# Substitutions in an antibody Fv against a Tenacibaculum MazG-domain protein

The target was the NTP pyrophosphohydrolase MazG putative catalytic core domain-containing protein from Tenacibaculum.

Target sequence: MTENEAIQKIQEELVKAESKHPFWPTDILHQIAIVNEESGEATRAALQYQYEKGELKEVQTELIQTAAMCIRMLKNLDL

Starting heavy chain (HC) and light chain (LC), each numbered sequentially: VH: EVQLVQSGAEVKKPGASVKVSCKASGYNFEYQFFHWVRQAPGQGLEWIGFIFPRSGLSTYRRKFQGRVTMTADTSTSTVYMELSSLRSEDTAVYYCARTNYESEYIVIEYWGQGTLVTVSS VL: DVQVTQSPSSLSASVGDRVTITCRSSQSLTSKDGDNLLSWYLHKPGKAPQLLIYEASTRASGVPDRFSGSGSGTDFTLTISSLQPEDFATYYCQQYEDSPYTFGQGTKVEIK

In silico complex, binder last:
Amino acid sequence: MTENEAIQKIQEELVKAESKHPFWPTDILHQIAIVNEESGEATRAALQYQYEKGELKEVQTELIQTAAMCIRMLKNLDL
Amino acid sequence: EVQLVQSGAEVKKPGASVKVSCKASGYNFEYQFFHWVRQAPGQGLEWIGFIFPRSGLSTYRRKFQGRVTMTADTSTSTVYMELSSLRSEDTAVYYCARTNYESEYIVIEYWGQGTLVTVSS
Amino acid sequence: DVQVTQSPSSLSASVGDRVTITCRSSQSLTSKDGDNLLSWYLHKPGKAPQLLIYEASTRASGVPDRFSGSGSGTDFTLTISSLQPEDFATYYCQQYEDSPYTFGQGTKVEIK
Repeated sequence: MTENEAIQKIQEELVKAESKHPFWPTDILHQIAIVNEESGEATRAALQYQYEKGELKEVQTELIQTAAMCIRMLKNLDL
Repeated sequence: EVQLVQSGAEVKKPGASVKVSCKASGYNFEYQFFHWVRQAPGQGLEWIGFIFPRSGLSTYRRKFQGRVTMTADTSTSTVYMELSSLRSEDTAVYYCARTNYESEYIVIEYWGQGTLVTVSS
Repeated sequence: DVQVTQSPSSLSASVGDRVTITCRSSQSLTSKDGDNLLSWYLHKPGKAPQLLIYEASTRASGVPDRFSGSGSGTDFTLTISSLQPEDFATYYCQQYEDSPYTFGQGTKVEIK
């Protein structure tokens, strides 16, 4: 996957999330918990790949979801 | 009720461009995914790409990259697909379609009537 | 890209027959939530395609009970339990697990 392909997949995931859940929480601890949930899924996918015959594709999927939620949080920070 | 009304049939010469419009009715236009799908004579359905009107994000199948541009106008609830450098193999019926699903998945449910584009010398 | 392949390419059947069409994906279509991201469409010449089944097995609104979908992962089946005159058409599967959201090549169901 090239850098441009990764960016495109992350943007696709972001718009899917915004379509499905148009409301974003206002509490910053809730916001970071969403990001951390996706990061935790990425860690689990990596452990499954390393130790449990998990697919590398699942690691890729969780990284894309994590990056999309990071972007979503950044867009909604009230600075 | 959701309705997708497309612009009329077009006849083009090779090398020209075509721009097909798709006017959507109903609410929440900018939060829906609009897909374009074509069917050439004697062929199956072929996914071209989608646009998400709120951000303008579009994704195209690789074979169309560089020749297709999708745009949206939220003030008129209309999406557009422009295909350039037309060839005879681009002769097809072009459908716009959209999702109206509360699931986390993109499921095409509503289809326009189709627009015949004919590319001939 | 995810490829989906239908079988057969065409078939001939009579009204009342049970018809089975298969769709095989080059990658698993199962989401992390356990949903199978495959849909089935009916298409007649001069008409827009019609959604029949989504998430492999859920009938779309207004679709008759004779249409059913099954399968998971890479292997999926559309079944028409008793073919009706209006069911002579071309059927397509589509995967929506990963873009590009590819269609199968189609299965034409013809009157015998």

All structures and binding effects were predicted by computation, and none was measured.

## CDR-L3 and neighbouring loops

The first design combined HC S103->R in CDR-H3 with LC S99->P in CDR-L3. Judged against the starting antibody, its predicted hold on the target was far looser. HC S103 had made no steady contact, whereas LC S99 had hydrogen-bonded to target K9 and E12. Proline lacks a hydroxyl and constrains the backbone, which may have disrupted these bonds, but no reliable complex emerged to separate the two effects.

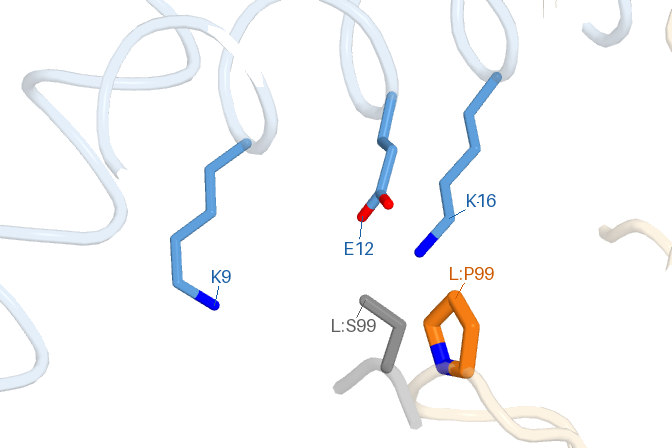
LC S99->P beside target K9, E12 and K16, with the old side chain gray, the new one orange and target residues blue. Each close-up shows one of several predicted models, with close polar atoms joined by dashes; the discussion ignores those that don't recur across predictions.

With LC Q27->H in CDR-L1 and LC S99->Y, recognition of the target was predicted to deteriorate sharply. LC Q27 had rested against target K57, and the variant could not be placed with confidence. Tyrosine retains a hydroxyl but carries it on a large ring, plausibly too bulky beside target K9 and E12, although either substitution could have been responsible.

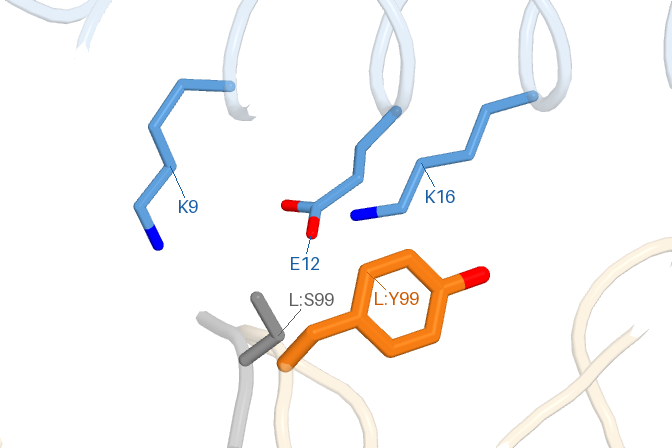
LC S99->Y with target K9, E12 and K16.

As a variant of the starting antibody, still the current lead, HC S58->E was modelled as an about equally effective binder and was not kept. This CDR-H2 position bonded to target Q8 through its backbone before and after, which probably explained its tolerance of a longer, charged side chain.

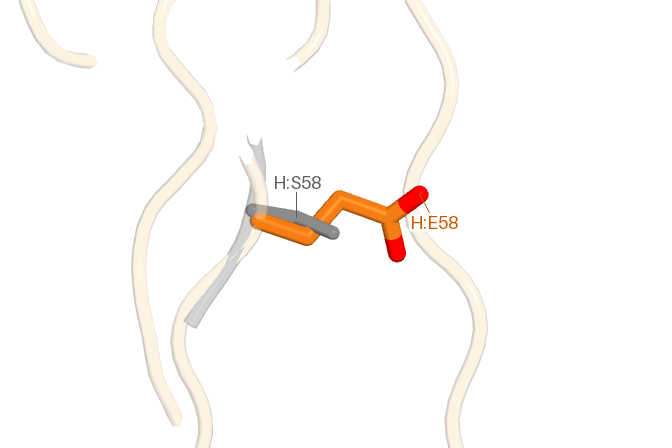
HC S58->E, with no target residue near enough to be drawn.

LC D98->W was predicted to leave the antibody far less able to bind. The CDR-L3 aspartate had formed a salt bridge with target K9, and the tryptophan variant gave no dependable binding arrangement. Loss of the charge, the bulk of the indole ring, or both may have been at fault.

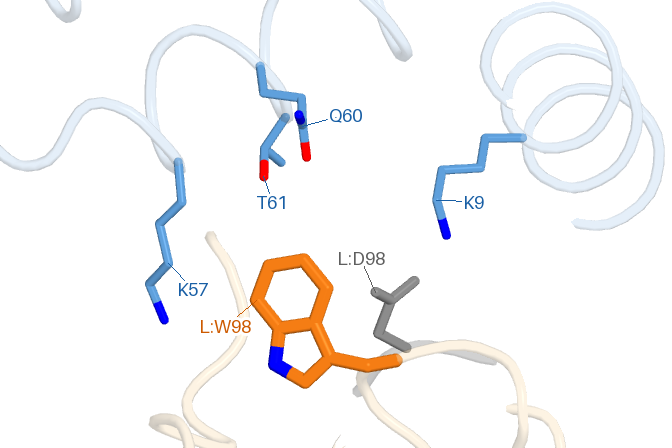
LC D98->W among target K9, K57, Q60 and T61.

Carrying LC E97->Y, the modelled complex appeared about as stable as the current lead, which stayed in place. A salt bridge to target K57 gave way to a glancing contact, while HC F52 gained packing against target E18. Either that bridge contributed little or the new packing offset its loss.

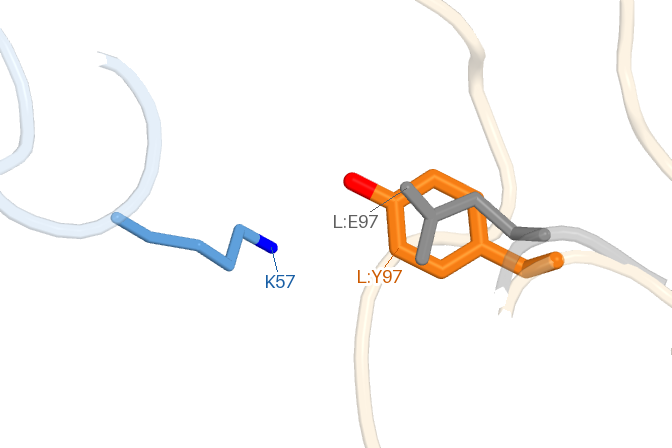
LC E97->Y beside target K57.

Against the current lead, the LC S99->T design had a firmer predicted hold, and it became the new lead. Threonine preserved the hydrogen bonds to target K9 and E12, including the backbone bond to K9, and added packing against E12. Its extra methyl group probably improved the fit against the helix while leaving the hydroxyl in position.

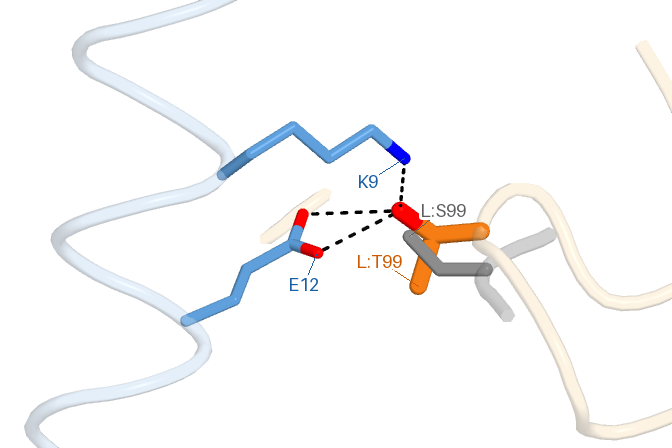
LC S99->T with target K9 and E12.

## CDR-H1 and CDR-H2 along the target helix

With HC F52->Y in CDR-H2 and LC S28->G in CDR-L1, recognition was expected to continue essentially unaltered, and the pair was not adopted. In the current lead, HC F52 lay against target V15, E18 and S19. Tyrosine kept the V15 and S19 contacts, suggesting that either ring suited this surface. LC position 28 had no lasting contact in either form.

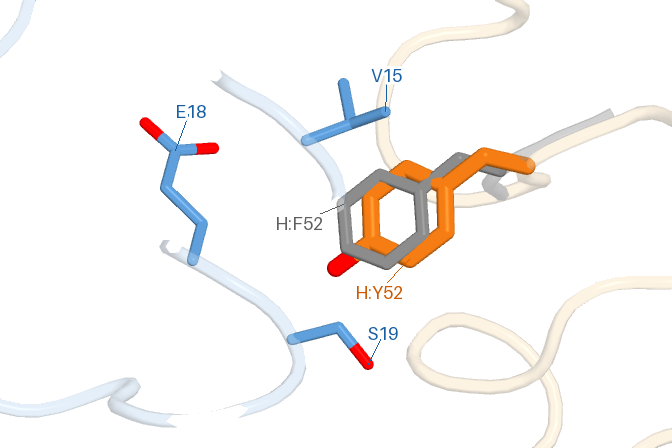
HC F52->Y with target V15, E18 and S19.

The CDR-H2 design combining HC L57->I and HC T59->K was predicted to be a far weaker binder than the current lead. HC L57 had covered target Q11, E12 and V15, and HC T59 had hydrogen-bonded to target Q8 and E12. Although lysine can pair with glutamate, it may have been too long to replace threonine's close bonds. No trustworthy complex was obtained, and neither substitution was tested alone.

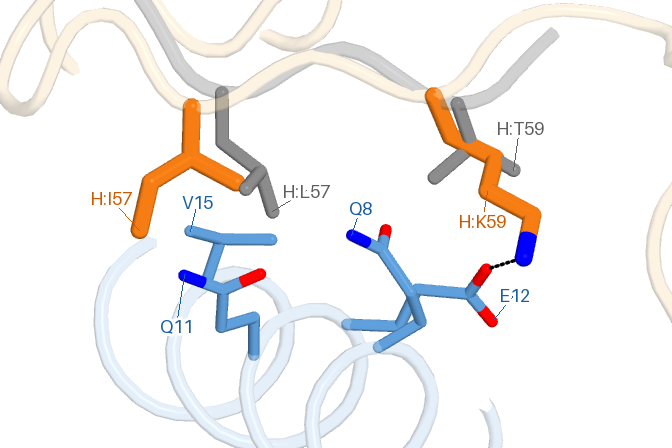
HC L57->I and HC T59->K with target Q8, Q11, E12 and V15.

HC Y31->G in CDR-H1 was computed to leave the antibody less able to bind and was discarded. Tyrosine had made a backbone hydrogen bond to target S19 and leaned on target P22, whereas glycine only grazed S19. Removing the ring probably both cost packing and loosened the backbone that made the bond.

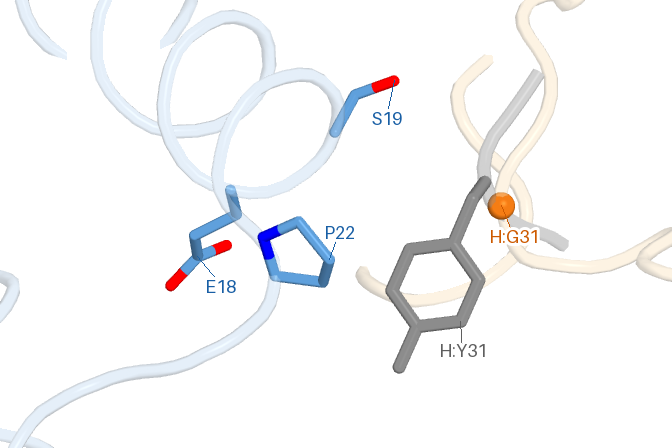
HC Y31->G near target E18, S19 and P22.

## CDR-H3, CDR-L3 and the target lysines

Carrying HC T99->D in CDR-H3 and LC D98->G, the modelled complex appeared far more stable, and this design became the current lead. HC T99 had lacked a steady contact, but aspartate formed a salt bridge with target K20. The backbones of HC N100 and HC Y105 also bonded to K20, while HC E104 gave up its packing and salt bridge there for a hydrogen bond to target H21. LC G98 lost the bridge to target K9. The new network around K20 plausibly outweighed that loss, although the substitutions were not tested separately.

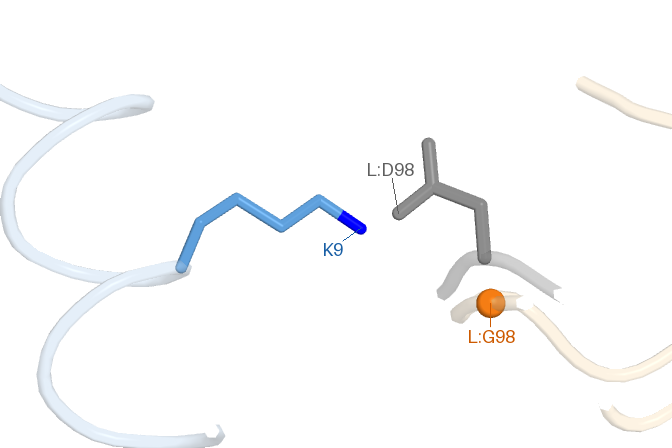
LC D98->G beside target K9.

The next design paired HC F52->Y with the reversion LC G98->D. Relative to the current lead, its predicted hold was firmer, and both substitutions were carried forward. Aspartate restored the salt bridge to target K9, while tyrosine kept contact with target V15 but not S19. The earlier neutral design containing HC F52->Y pointed to the restored bridge as the likelier cause, without proving it.

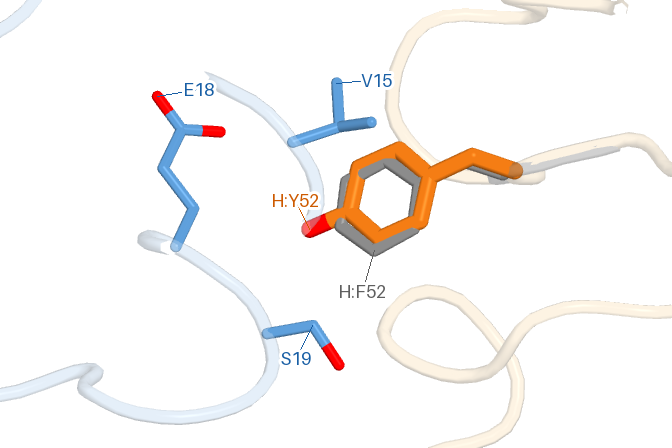
HC F52->Y alongside target V15, E18 and S19.

After HC E104->H, recognition was predicted to remain much the same, and the current lead was retained. The CDR-H3 glutamate now rested against target H21, and histidine did likewise. With HC D99 pairing with target K20, a negative charge at HC position 104 seemed dispensable.

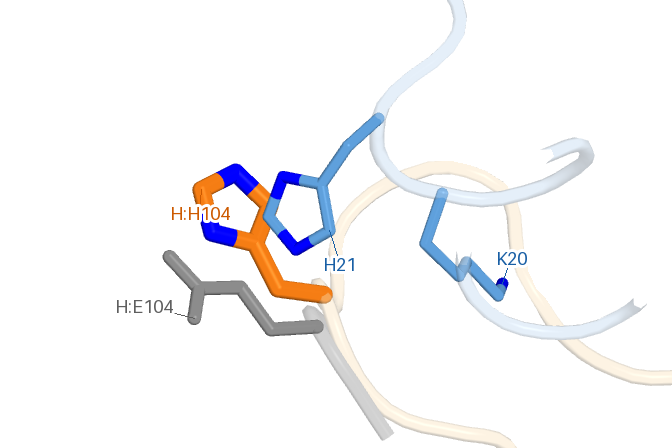
HC E104->H with target K20 and H21.

## CDR-H2 and the two CDR3 loops

As a variant of the current lead, HC L57->I with LC D98->P was a far weaker binder in the prediction. Isoleucine, which branches closer to the backbone, kept contact with target Q11 and V15 but lost E12. Proline scarcely reached target K9, and the neighbouring bridge from LC E97 to target K57 also disappeared. Poorer helix packing and an altered CDR-L3 could both have contributed.

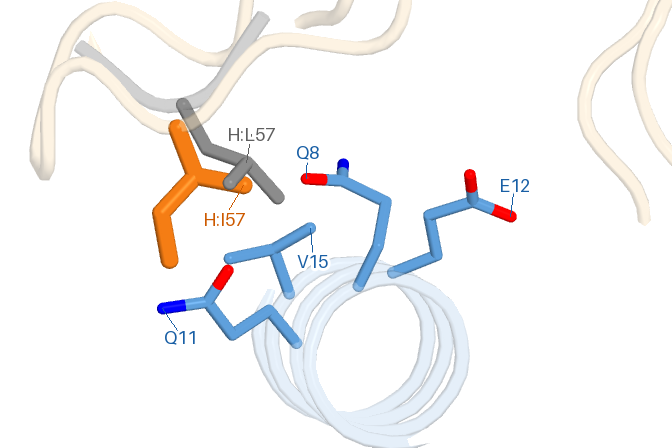
HC L57->I with target Q8, Q11, E12 and V15.

HC L57->F together with HC E104->P was expected to leave the antibody less able to bind. Phenylalanine kept leucine's contacts and added target Q8, while proline lost the packing on target H21 and only brushed K16 and K20. Proline may have distorted CDR-H3, or the larger ring may have fitted poorly despite its wider reach.

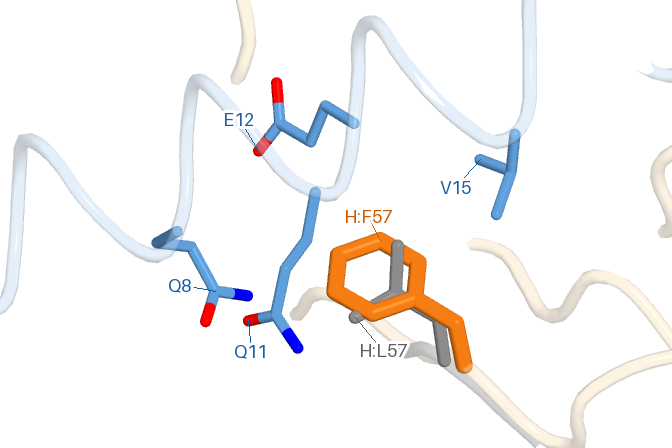
HC L57->F with target Q8, Q11, E12 and V15.

With HC Y105->T and LC D98->E, the computed complex appeared less stable than the current lead. HC position 105 kept its backbone bond to target K20, but the longer acid at LC position 98 paired with target K57 instead of K9. Conserving charge thus did not conserve the partner. That switch may have been costly, though loss of the CDR-H3 ring could also have mattered.

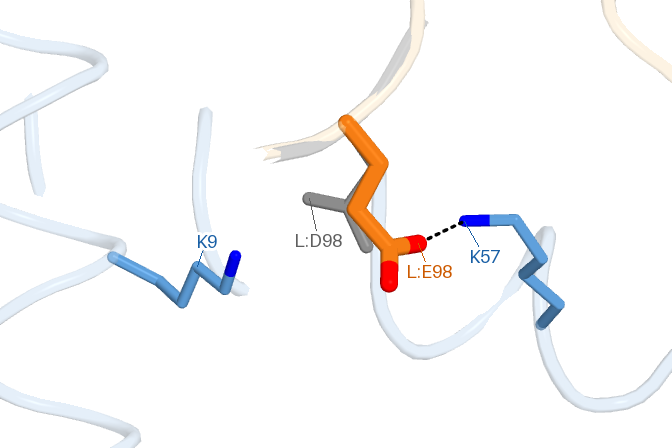
LC D98->E with target K9 and K57.

Judged against the current lead, the design with HC Y52->K and HC S103->Q had a far looser predicted hold. Tyrosine had covered target V15, and serine had made a backbone bond to target K20. The new contacts could not be established reliably. A charged lysine would be expected to suit the nonpolar valine poorly, and glutamine may have disturbed CDR-H3.

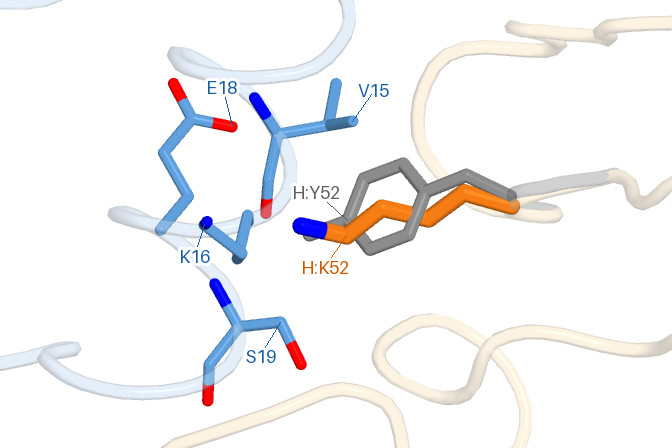
HC Y52->K, laid onto the earlier design's pose, with target V15, K16, E18 and S19.

## The complete interface

The best design overall carried HC F52->Y, HC T99->D and LC S99->T, with LC D98 restored. Its interface was modelled with confidence, and it was predicted to bind far better than the starting antibody.

Final sequences: VH: EVQLVQSGAEVKKPGASVKVSCKASGYNFEYQFFHWVRQAPGQGLEWIGFIYPRSGLSTYRRKFQGRVTMTADTSTSTVYMELSSLRSEDTAVYYCARDNYESEYIVIEYWGQGTLVTVSS VL: DVQVTQSPSSLSASVGDRVTITCRSSQSLTSKDGDNLLSWYLHKPGKAPQLLIYEASTRASGVPDRFSGSGSGTDFTLTISSLQPEDFATYYCQQYEDTPYTFGQGTKVEIK

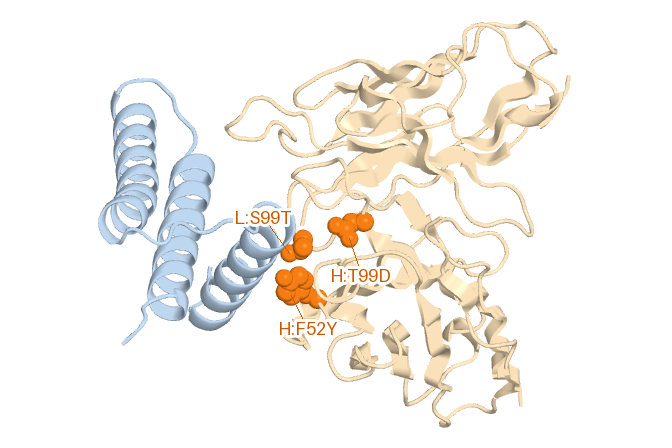
The final complex, with the target pale blue, the binder pale orange and side chains that differ from the start as orange spheres.

The predictions favored short acidic side chains facing the target lysines: HC D99 at K20, supported by CDR-H3 backbone bonds, and LC D98 at K9. They also favored small hydroxyl-bearing residues around target E12, with threonine preferred to serine at LC position 99 and retained at HC position 59. Aromatic or aliphatic side chains at HC F33, Y52 and L57 covered target V15, and HC Y31 was preferred to glycine near target S19. HC I106 packed against target K16 and LC K32 bridged target E38 and E62, but these positions, like HC F33, were never varied.

HC S58, HC E104 and LC E97 each tolerated a replacement without predicted gain. The predictions argued against tryptophan at LC position 98. Less directly, because the substitutions came in pairs, they disfavored prolines at contacting CDR3 positions, lysine at HC positions 52 and 59, replacement of HC L57, and longer side chains at HC position 103 or LC positions 98 and 99.